# Editing a minibinder against a polymer-forming cytoskeletal protein

The target is a polymer-forming cytoskeletal protein from Microbispora, possibly a single domain of it.

Target sequence: MDGDLVVDGNITDVDDGAAALIVLGNLRARNIYLAGDAKLVVHGHVTAETFVGDMTDKLVMIHGDLRATVSIFWNEFCPDLVAGTLHGRTLAPAYLDLSTAPIGCLADPAPEAPLSRLLAPELLVTGAPGPDDLTEIGIRGDALRDRLLGGLPLTTTP

Starting binder: NLTFGKDGEDVLIVVDRNGRIFRFDMEGRLRWDDRDDAFVIRGAEDLSDDDRELLKRIFREMAERNPEYFDFDGLDEPDPFPFRIPRPR

Predicted structure:
């Protein structure tokens, strides 16, 4: 039929196990959250509502496009390869320069909407800065992790 | 939902281009094959020839980008689990 892996829900990696997921076709999911040591390789395209990478101790290679409404690269995470185009809104601290990342093409920039139109309100910083490197762009890392582990959407769109 | 790397288990999950899901225990499965000049997975005979060739190319690319994950100090020795070495920050 189609050879895609379609997850009606979330893909999560939160453990220190040396697991790998290799998808020879395309991958579709709602939220993809990579916080552990796992390896993700997709030969085709990745399509998700949100793609979140957290920390450096993993291998992420996408030979096609990364098509996400929102991508969040956190704690120095950057994919090891996106051979095609990175679509959607990518949120990352200023130290990450996507123009030098191993990304084949960054999609044309859209006008930046306020985060309040994009993200669920509990993700937004409303007070003193937290300890996370996402605080500089207005995102609470603890709330992000809790919402991802709870399997809840990150975006405001129903 | 799909969670992988759970409970410290070392597993390789391969989804072929027909949507079939293959689960391999990682211990000792990945080995260098001098004939093909490529890494191969032992016990992957149920994958199609085309998918096995694609997988060899994928492993070569993985090794090129992260050679520390691919330790092959001899074909006669137990293979280390190649995905355990974290990349430096």
């Amino acid at each position: 039929m189609d050879g895609d892996l379609v997850v009606d829900g979330n893909i999560t990696d939160v453990d220190d196990g040396a697991a790998a997921l290799i998808v020879l076709g395309n991958l579709r999911a709602r939220n993809i959250y990579l916080a552990g040591d796992a390896k993700l390789v997709v030969h085709g395209h990745v399509t998700a509502e949100t793609f979140v990478g957290d920390m450096t101790d993993k291998l992420v290679m996408i030979h096609g496009d990364l098509r996400a409404t929102v991508s969040i690269f956190w704690n120095e995470f950057c994919p090891d390869l996106v051979a095609g185009t990175l679509h959607g809104r990518t949120l990352a601290p200023a130290y990450l320069d996507l123009s030098t990342a191993p990304i084949g093409c960054l999609a044309d920039p859209a006008p930046e909407a306020p985060l309040s139109r994009l993200l669920a309100p509990e993700l937004l910083v409303t007070g003193a800065p937290g300890p996370d490197d996402l605080t500089e762009i207005g995102i609470r890392g603890d709330a992000l992790r809790d919402r991802l582990l709870g399997g809840l959407p990150l975006t405001t769109t129903p | 939902n799909l969670t992988f790397g759970k409970d410290g288990e070392d597993v390789l999950i391969v989804v072929d281009r027909n949507g079939r899901i293959f689960r391999f225990d990682m211990e000792g499965r990945l080995r260098w094959d001098d004939r093909d000049d490529a890494f191969v997975i032992r016990g992957a005979e149920d994958l199609s020839d085309d998918d096995r060739e694609l997988l060899k190319r994928i492993f070569r690319e993985m090794a090129e980008r992260n050679p520390e994950y691919f330790d092959f100090d001899g074909l006669d020795e137990p293979d280390p689990f190649p995905f355990r070495i974290p990349r430096p920050r």

All structures and binding outcomes here are computed predictions, not measurements.

## Step 1: N18Y and L54F

Binder N18 grazes target D2 and G3, while helix residue L54 rests on target L24 and H43. The pair is predicted to be deleterious, so the starting design remains the reference, the best design so far and the basis for the next edits.

Y18 stays peripheral. F54 additionally reaches target V41 and H63, but the pose shifts and binder M62 leaves target V41 and L59. The larger ring may displace its own helix.

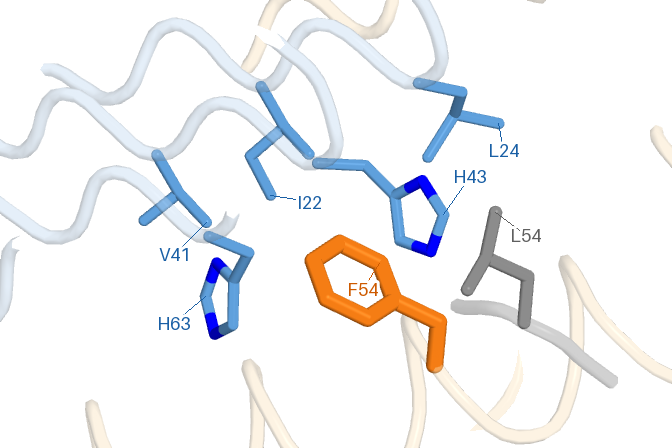
L54F beside target L24, V41, H43 and H63, with the old side chain gray, the new one orange and target residues blue. Dashes in these pictures mark polar contacts in a single prediction; the description keeps to bonds found in a majority of the models.

## Step 2: E9Y and I13V

Binder E9 brushes the target's G17–A19 loop. Strand residue I13 hydrogen-bonds through its backbone to target A20 and I22 and contacts L21. The variant ranks worse and is dropped.

V13 keeps those contacts, and Y9 only skims target G17. Valine may fill the space less well, but the contacts offer no clear explanation.

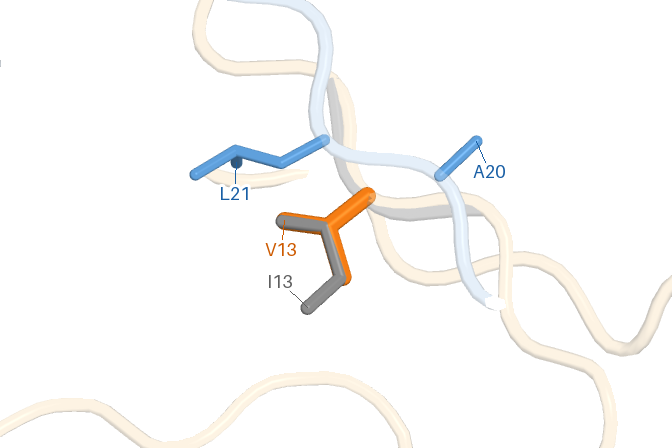
I13V with target A20 and L21.

## Step 3: D51N, F59V and F83V

In the binder's helix, D51 touches target L24 and F59 touches I22. Loop residue F83 lies on target A20 and K39. The calculation strongly disfavors the set, which is discarded.

No reliable pose emerges. Shrinking two aromatic residues plausibly removes hydrophobic support, though no single edit can be blamed.

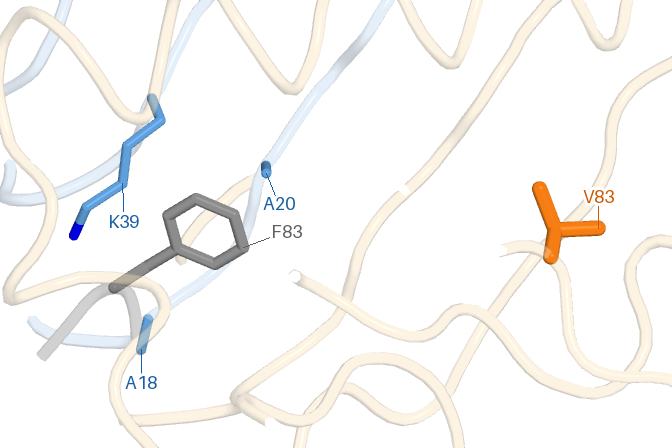
F83V, overlaid on the earlier pose, near target A18, A20 and K39.

## Step 4: L12V and F83S

Binder strand residue L12 sits against target A20 and I22, and F83 against A20 and K39. The predicted effect is neutral, leaving the reference unchanged.

V12 retains both partners, while S83 has no persistent contact. The ring at 83 thus seems dispensable here, which points toward the helix edits in step 3.

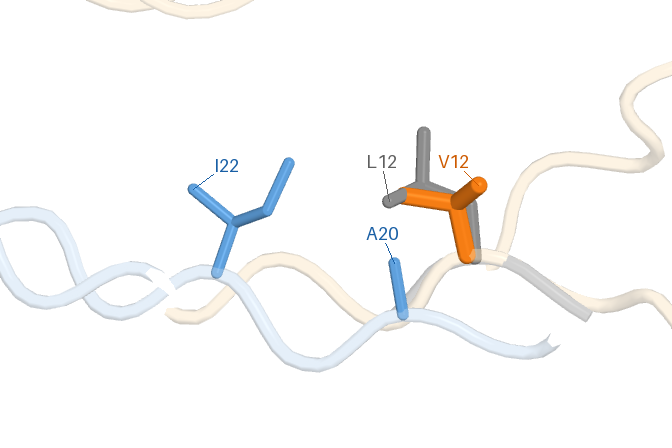
L12V against target A20 and I22.

## Step 5: L2M, E9L and R87Y

Binder L2, in the first strand, contacts target V7. E9 lies at the interface's edge, and R87 forms a salt bridge with target D80. The modelled interaction gets weaker, and the edits are set aside.

M2 trades target V7 for L21, L9 settles on A18 and A19, and Y87 loses the salt bridge. The new nonpolar contacts apparently fail to repay the losses.

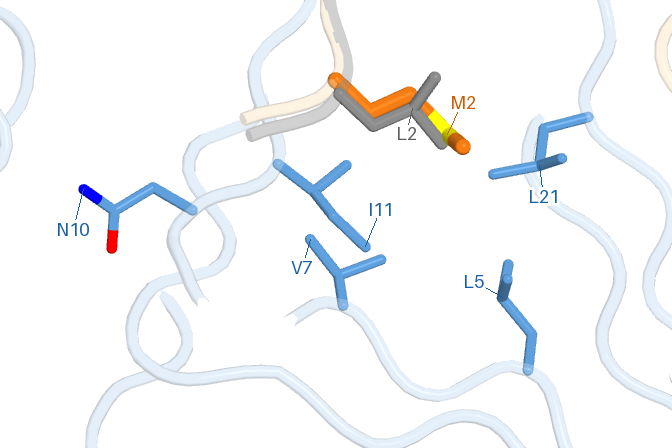
L2M among target V7, I11 and L21.

## Step 6: L2F, D36E and P78D

Binder L2 contacts target V7 and pairs its backbone with N10 and T12. Neither D36 nor P78 steadily touches the target. The combination is predicted to be beneficial and becomes the reference.

F2 preserves the strand pairing and spans target V7, I11 and L21, while E36 and D78 remain off the interface. Better filling of this hydrophobic patch is the likely reason, although the edit is not tested alone.

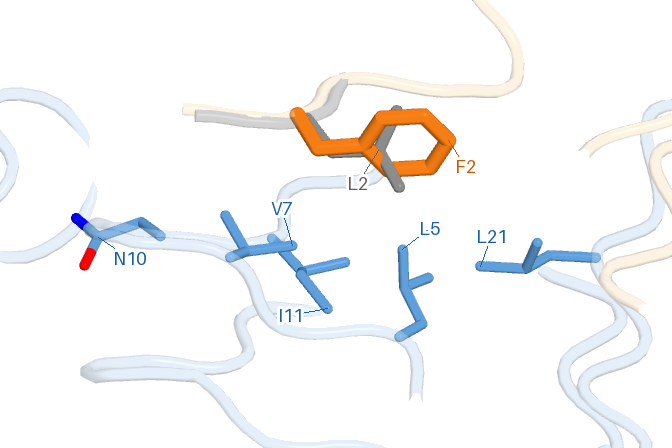
L2F among target L5, V7, I11 and L21.

## Step 7: F4R, G19Q and L55G

Binder F4 nestles among target I11, D13, L21, L34 and A38. G19 grazes target G3, and L55 leans on I22. The predicted effect is strongly negative, and the reference stands.

The complex cannot be placed with confidence. Arginine brings charge into a largely nonpolar pocket, and glycine both removes packing and tends to destabilize helices. Either could contribute.

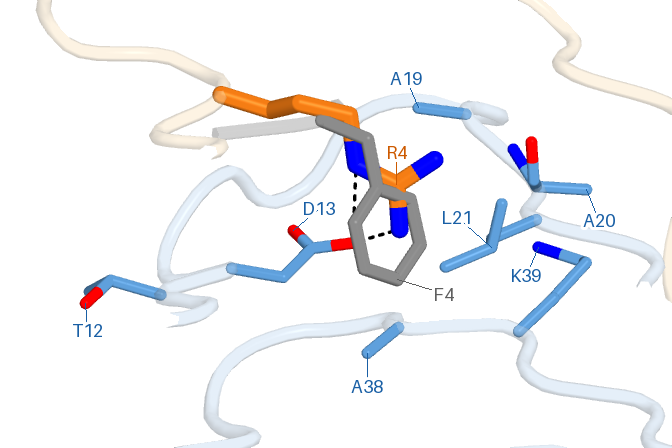
F4R near target D13, L21 and A38.

## Step 8: D10N and G28K

Binder loop residue D10 hydrogen-bonds to the backbone of target A18, whereas G28 has no lasting contact. The calculation favors the pair, and both edits enter the reference.

N10 keeps the bond, and K28 stays off the interface. Elsewhere, binder M26 gains contact with target A19, and F83 with K39. Less negative charge may suit the target's acidic D13, D15 and D16, but the edits' shares are unresolved.

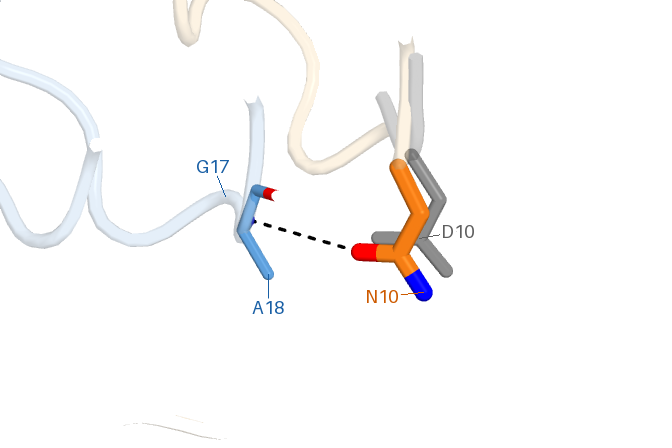
D10N beside target G17 and A18.

## Step 9: L30E, K56E and F70Y

None of these binder residues, in a strand, the helix and a loop respectively, consistently touches the target. The variant ranks worse and is not kept.

Y70 reaches target K39, but binder M26, L55 and N66 lose their contacts with target A19, L24 and L59 respectively. The glutamates might disturb the fold or repel the acidic target.

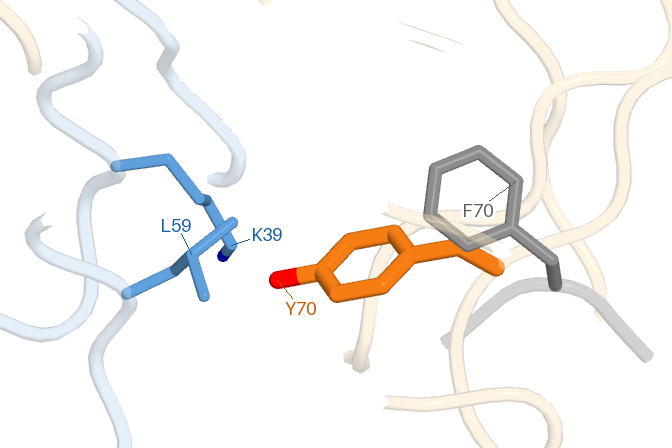
F70Y near target K39 and L59.

## Step 10: D7G, F39Y and F70Y

Binder D7 bonds through its backbone to target D15, while F39 and F70 make no stable target contact. The set is disfavored by the calculation and dropped.

G7 keeps the bond. Y39 meets target K39 and L59 and bonds to the K58 backbone, while Y70 meets H43, M61 and H63. However, the pose shifts and binder D51 and L54 leave target L24, probably a poor exchange.

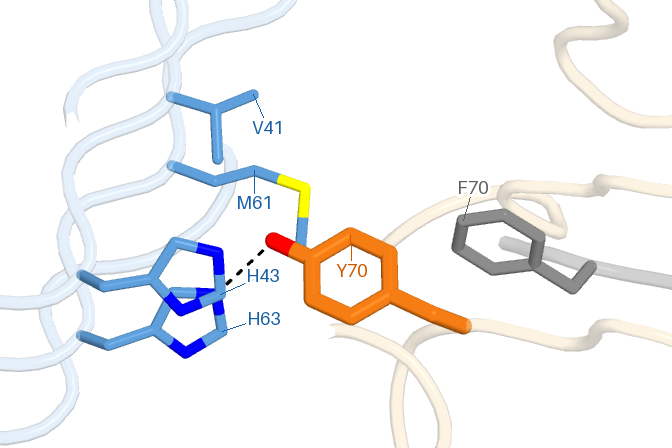
F70Y near target H43, M61 and H63, with the old binder overlaid on the new pose.

## Step 11: F39Y and F70Y

The same two binder phenylalanines, both off the interface, are edited with D7 retained. The predicted effect is negative, so neither edit is adopted.

Both tyrosines again engage the target, and the shifted helix again loses contacts with target L24. The setback therefore does not require D7G. New contacts seem to be of little use when they cost the established pose.

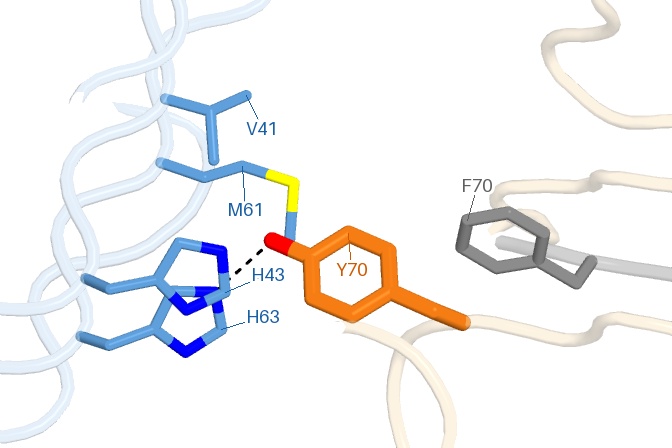
F70Y near target V41, H43, M61 and H63, with the old binder overlaid on the new pose.

## Step 12: G8Q, E61N and N66K

Binder G8 makes a backbone hydrogen bond to target D15, E61 bonds to H63, and N66 touches L59. The edits are predicted to be neutral and are not carried forward.

Q8 gives up its bond, while N61 and K66 keep their partners. These polar positions appear tolerant.

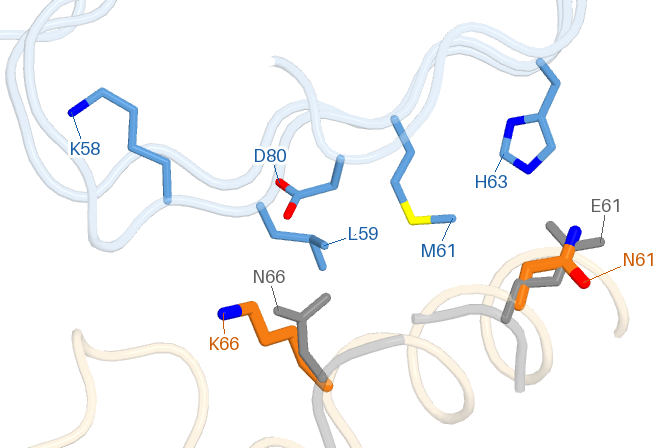
N66K and E61N near target L59, M61 and H63.

## Step 13: F4E, G8P and R89E

Binder F4 fills the pocket around target I11, L21 and L34, G8 bonds to D15, and R89 brushes E76. The modelled interaction gets much weaker, and the reference holds.

None of the new residues maintains target contact. As in step 7, charge at position 4 is a likely culprit, though proline may also distort the following loop.

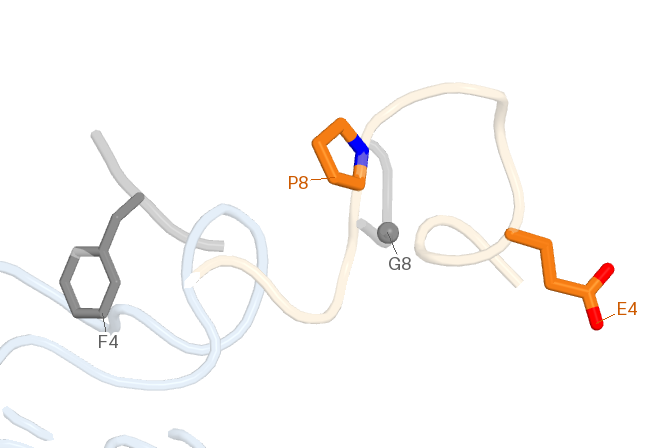
F4E and G8P, with the old binder overlaid on the new pose and no target residue near enough to draw.

## Step 14: N1Y and F2L

Binder N1 hydrogen-bonds to the backbone of target N10, and F2 covers V7, I11 and L21. This variant ranks worse and is set aside.

Y1 touches target N10 without the bond, and L2 falls short of L21. This supports the value of the ring at position 2, although the lost bond may also matter.

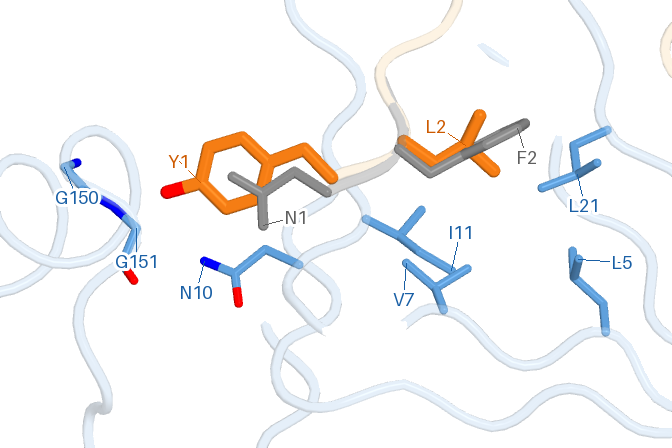
F2L and N1Y near target V7, N10, I11 and L21.

## Step 15: N1D, L12E and R84L

Binder N1 bonds to target N10, L12 lies on A20 and I22, and R84 skims K39. The set is predicted to be strongly deleterious and is discarded.

D1 retains the bond, but E12 loses target I22 and L84 makes no regular contact. A carboxylate is probably ill suited to that nonpolar surface, and all three edits make the binder more negative.

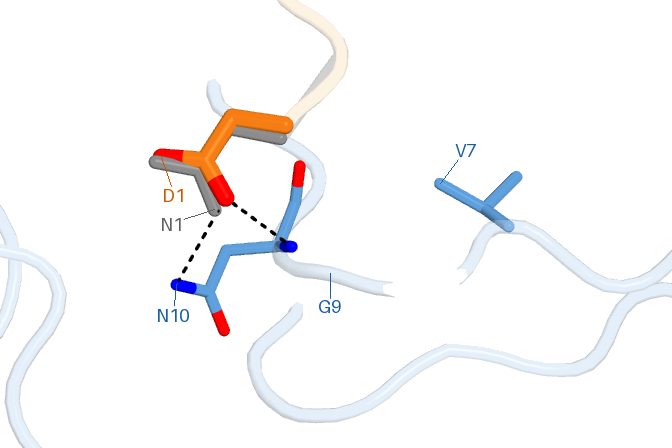
N1D beside target V7, G9 and N10.

## Step 16: L12Y, M62V and R65D

Binder L12 contacts target A20 and I22. In the helix, M62 covers target K39, V41 and L59, while R65 lies on M61 and L81 and bonds to the D80 backbone. The variant ranks far worse, leaving the reference in place.

Y12 loses target I22, V62 makes only glancing contact, and D65 disengages. The shorter helix side chains probably cannot span the gap, and aspartate may be repelled by target D80.

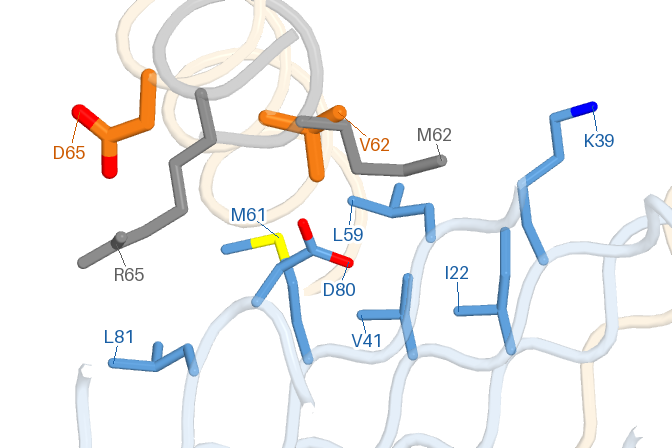
M62V and R65D facing target V41, L59, M61, D80 and L81.

## Step 17: F4Y and P88K

Binder F4 occupies its largely hydrophobic pocket, and P88, near the C-terminus, touches target T56. The predicted effect is neutral, so the reference is retained.

Y4 keeps most pocket contacts, loses target L34 and bonds to the K39 backbone. K88 forms a salt bridge with target D57. Keeping the ring likely preserves the fit, while the new polar contacts bring no evident net gain.

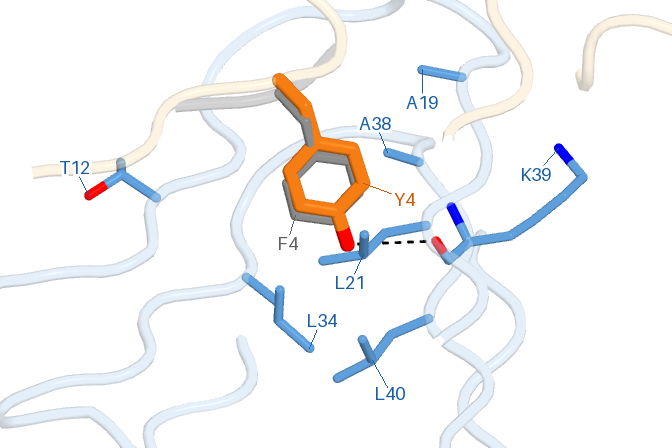
F4Y among target L21, L34, A38 and K39.

## Step 18: F2I, F59M and Y69F

Binder F2 spans target V7, I11 and L21, F59 rests on I22, and Y69 contacts K39 and L59. The calculation strongly disfavors these edits, and they are dropped.

Of the hydrophobic patch, I2 reaches only target V7. M59 hardly meets I22, and F69 exchanges L59 for A20. All remain nonpolar, which suggests that size and shape matter too.

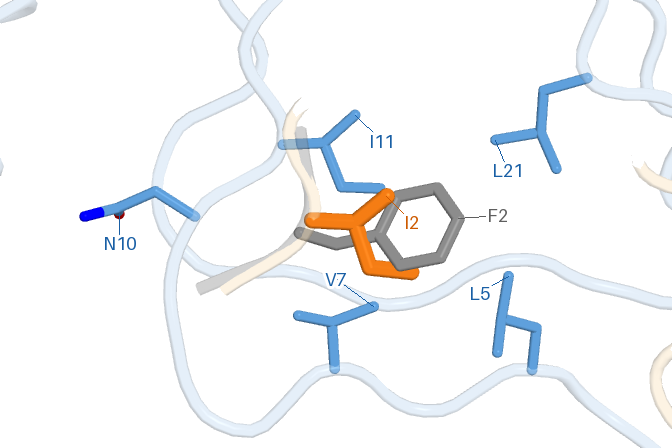
F2I beside target V7, I11 and L21.

## The resulting design

The best design is the reference from step 8, carrying L2F, D36E, P78D, D10N and G28K. It ranks far better than the start, and its interface is predicted with confidence.

Final binder: NFTFGKDGENVLIVVDRNGRIFRFDMEKRLRWDDREDAFVIRGAEDLSDDDRELLKRIFREMAERNPEYFDFDGLDEDDPFPFRIPRPR

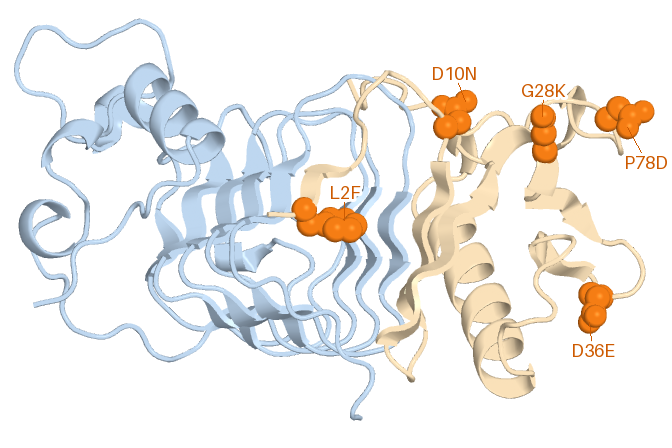
The final complex, with the target pale blue, the binder pale orange and the changed side chains as orange spheres.

## What the predictions favor

The modelled interface rests on backbone pairing, of binder positions 2 and 4 with target N10 and T12, and of 11, 13 and 15 with target A20, I22 and L24. Since edits are only tested in groups, the side-chain preferences are inferences. The predictions favor phenylalanine at 2, over target V7, I11 and L21, and an aromatic ring at 4. Position 12 suits a compact aliphatic residue, leucine or valine, against target A20 and I22.

Along the binder's helix, they favor retaining L54, L55, F59 and M62 against the nonpolar surface of target I22, L24, V41 and L59, with the long R65 reaching toward D80. The best design also has uncharged asparagine at 10. Binder positions 61, 66, 83 and 88 appear more forgiving.

The predictions argue against charge at 4 or 12, glutamate or tyrosine on the surface that leucine 12 covers, shortened side chains on the helix face, and added negative charge near the target's acidic loops. They also discourage edits, such as paired tyrosines at 39 and 70, that win new contacts while moving the helix off target L24.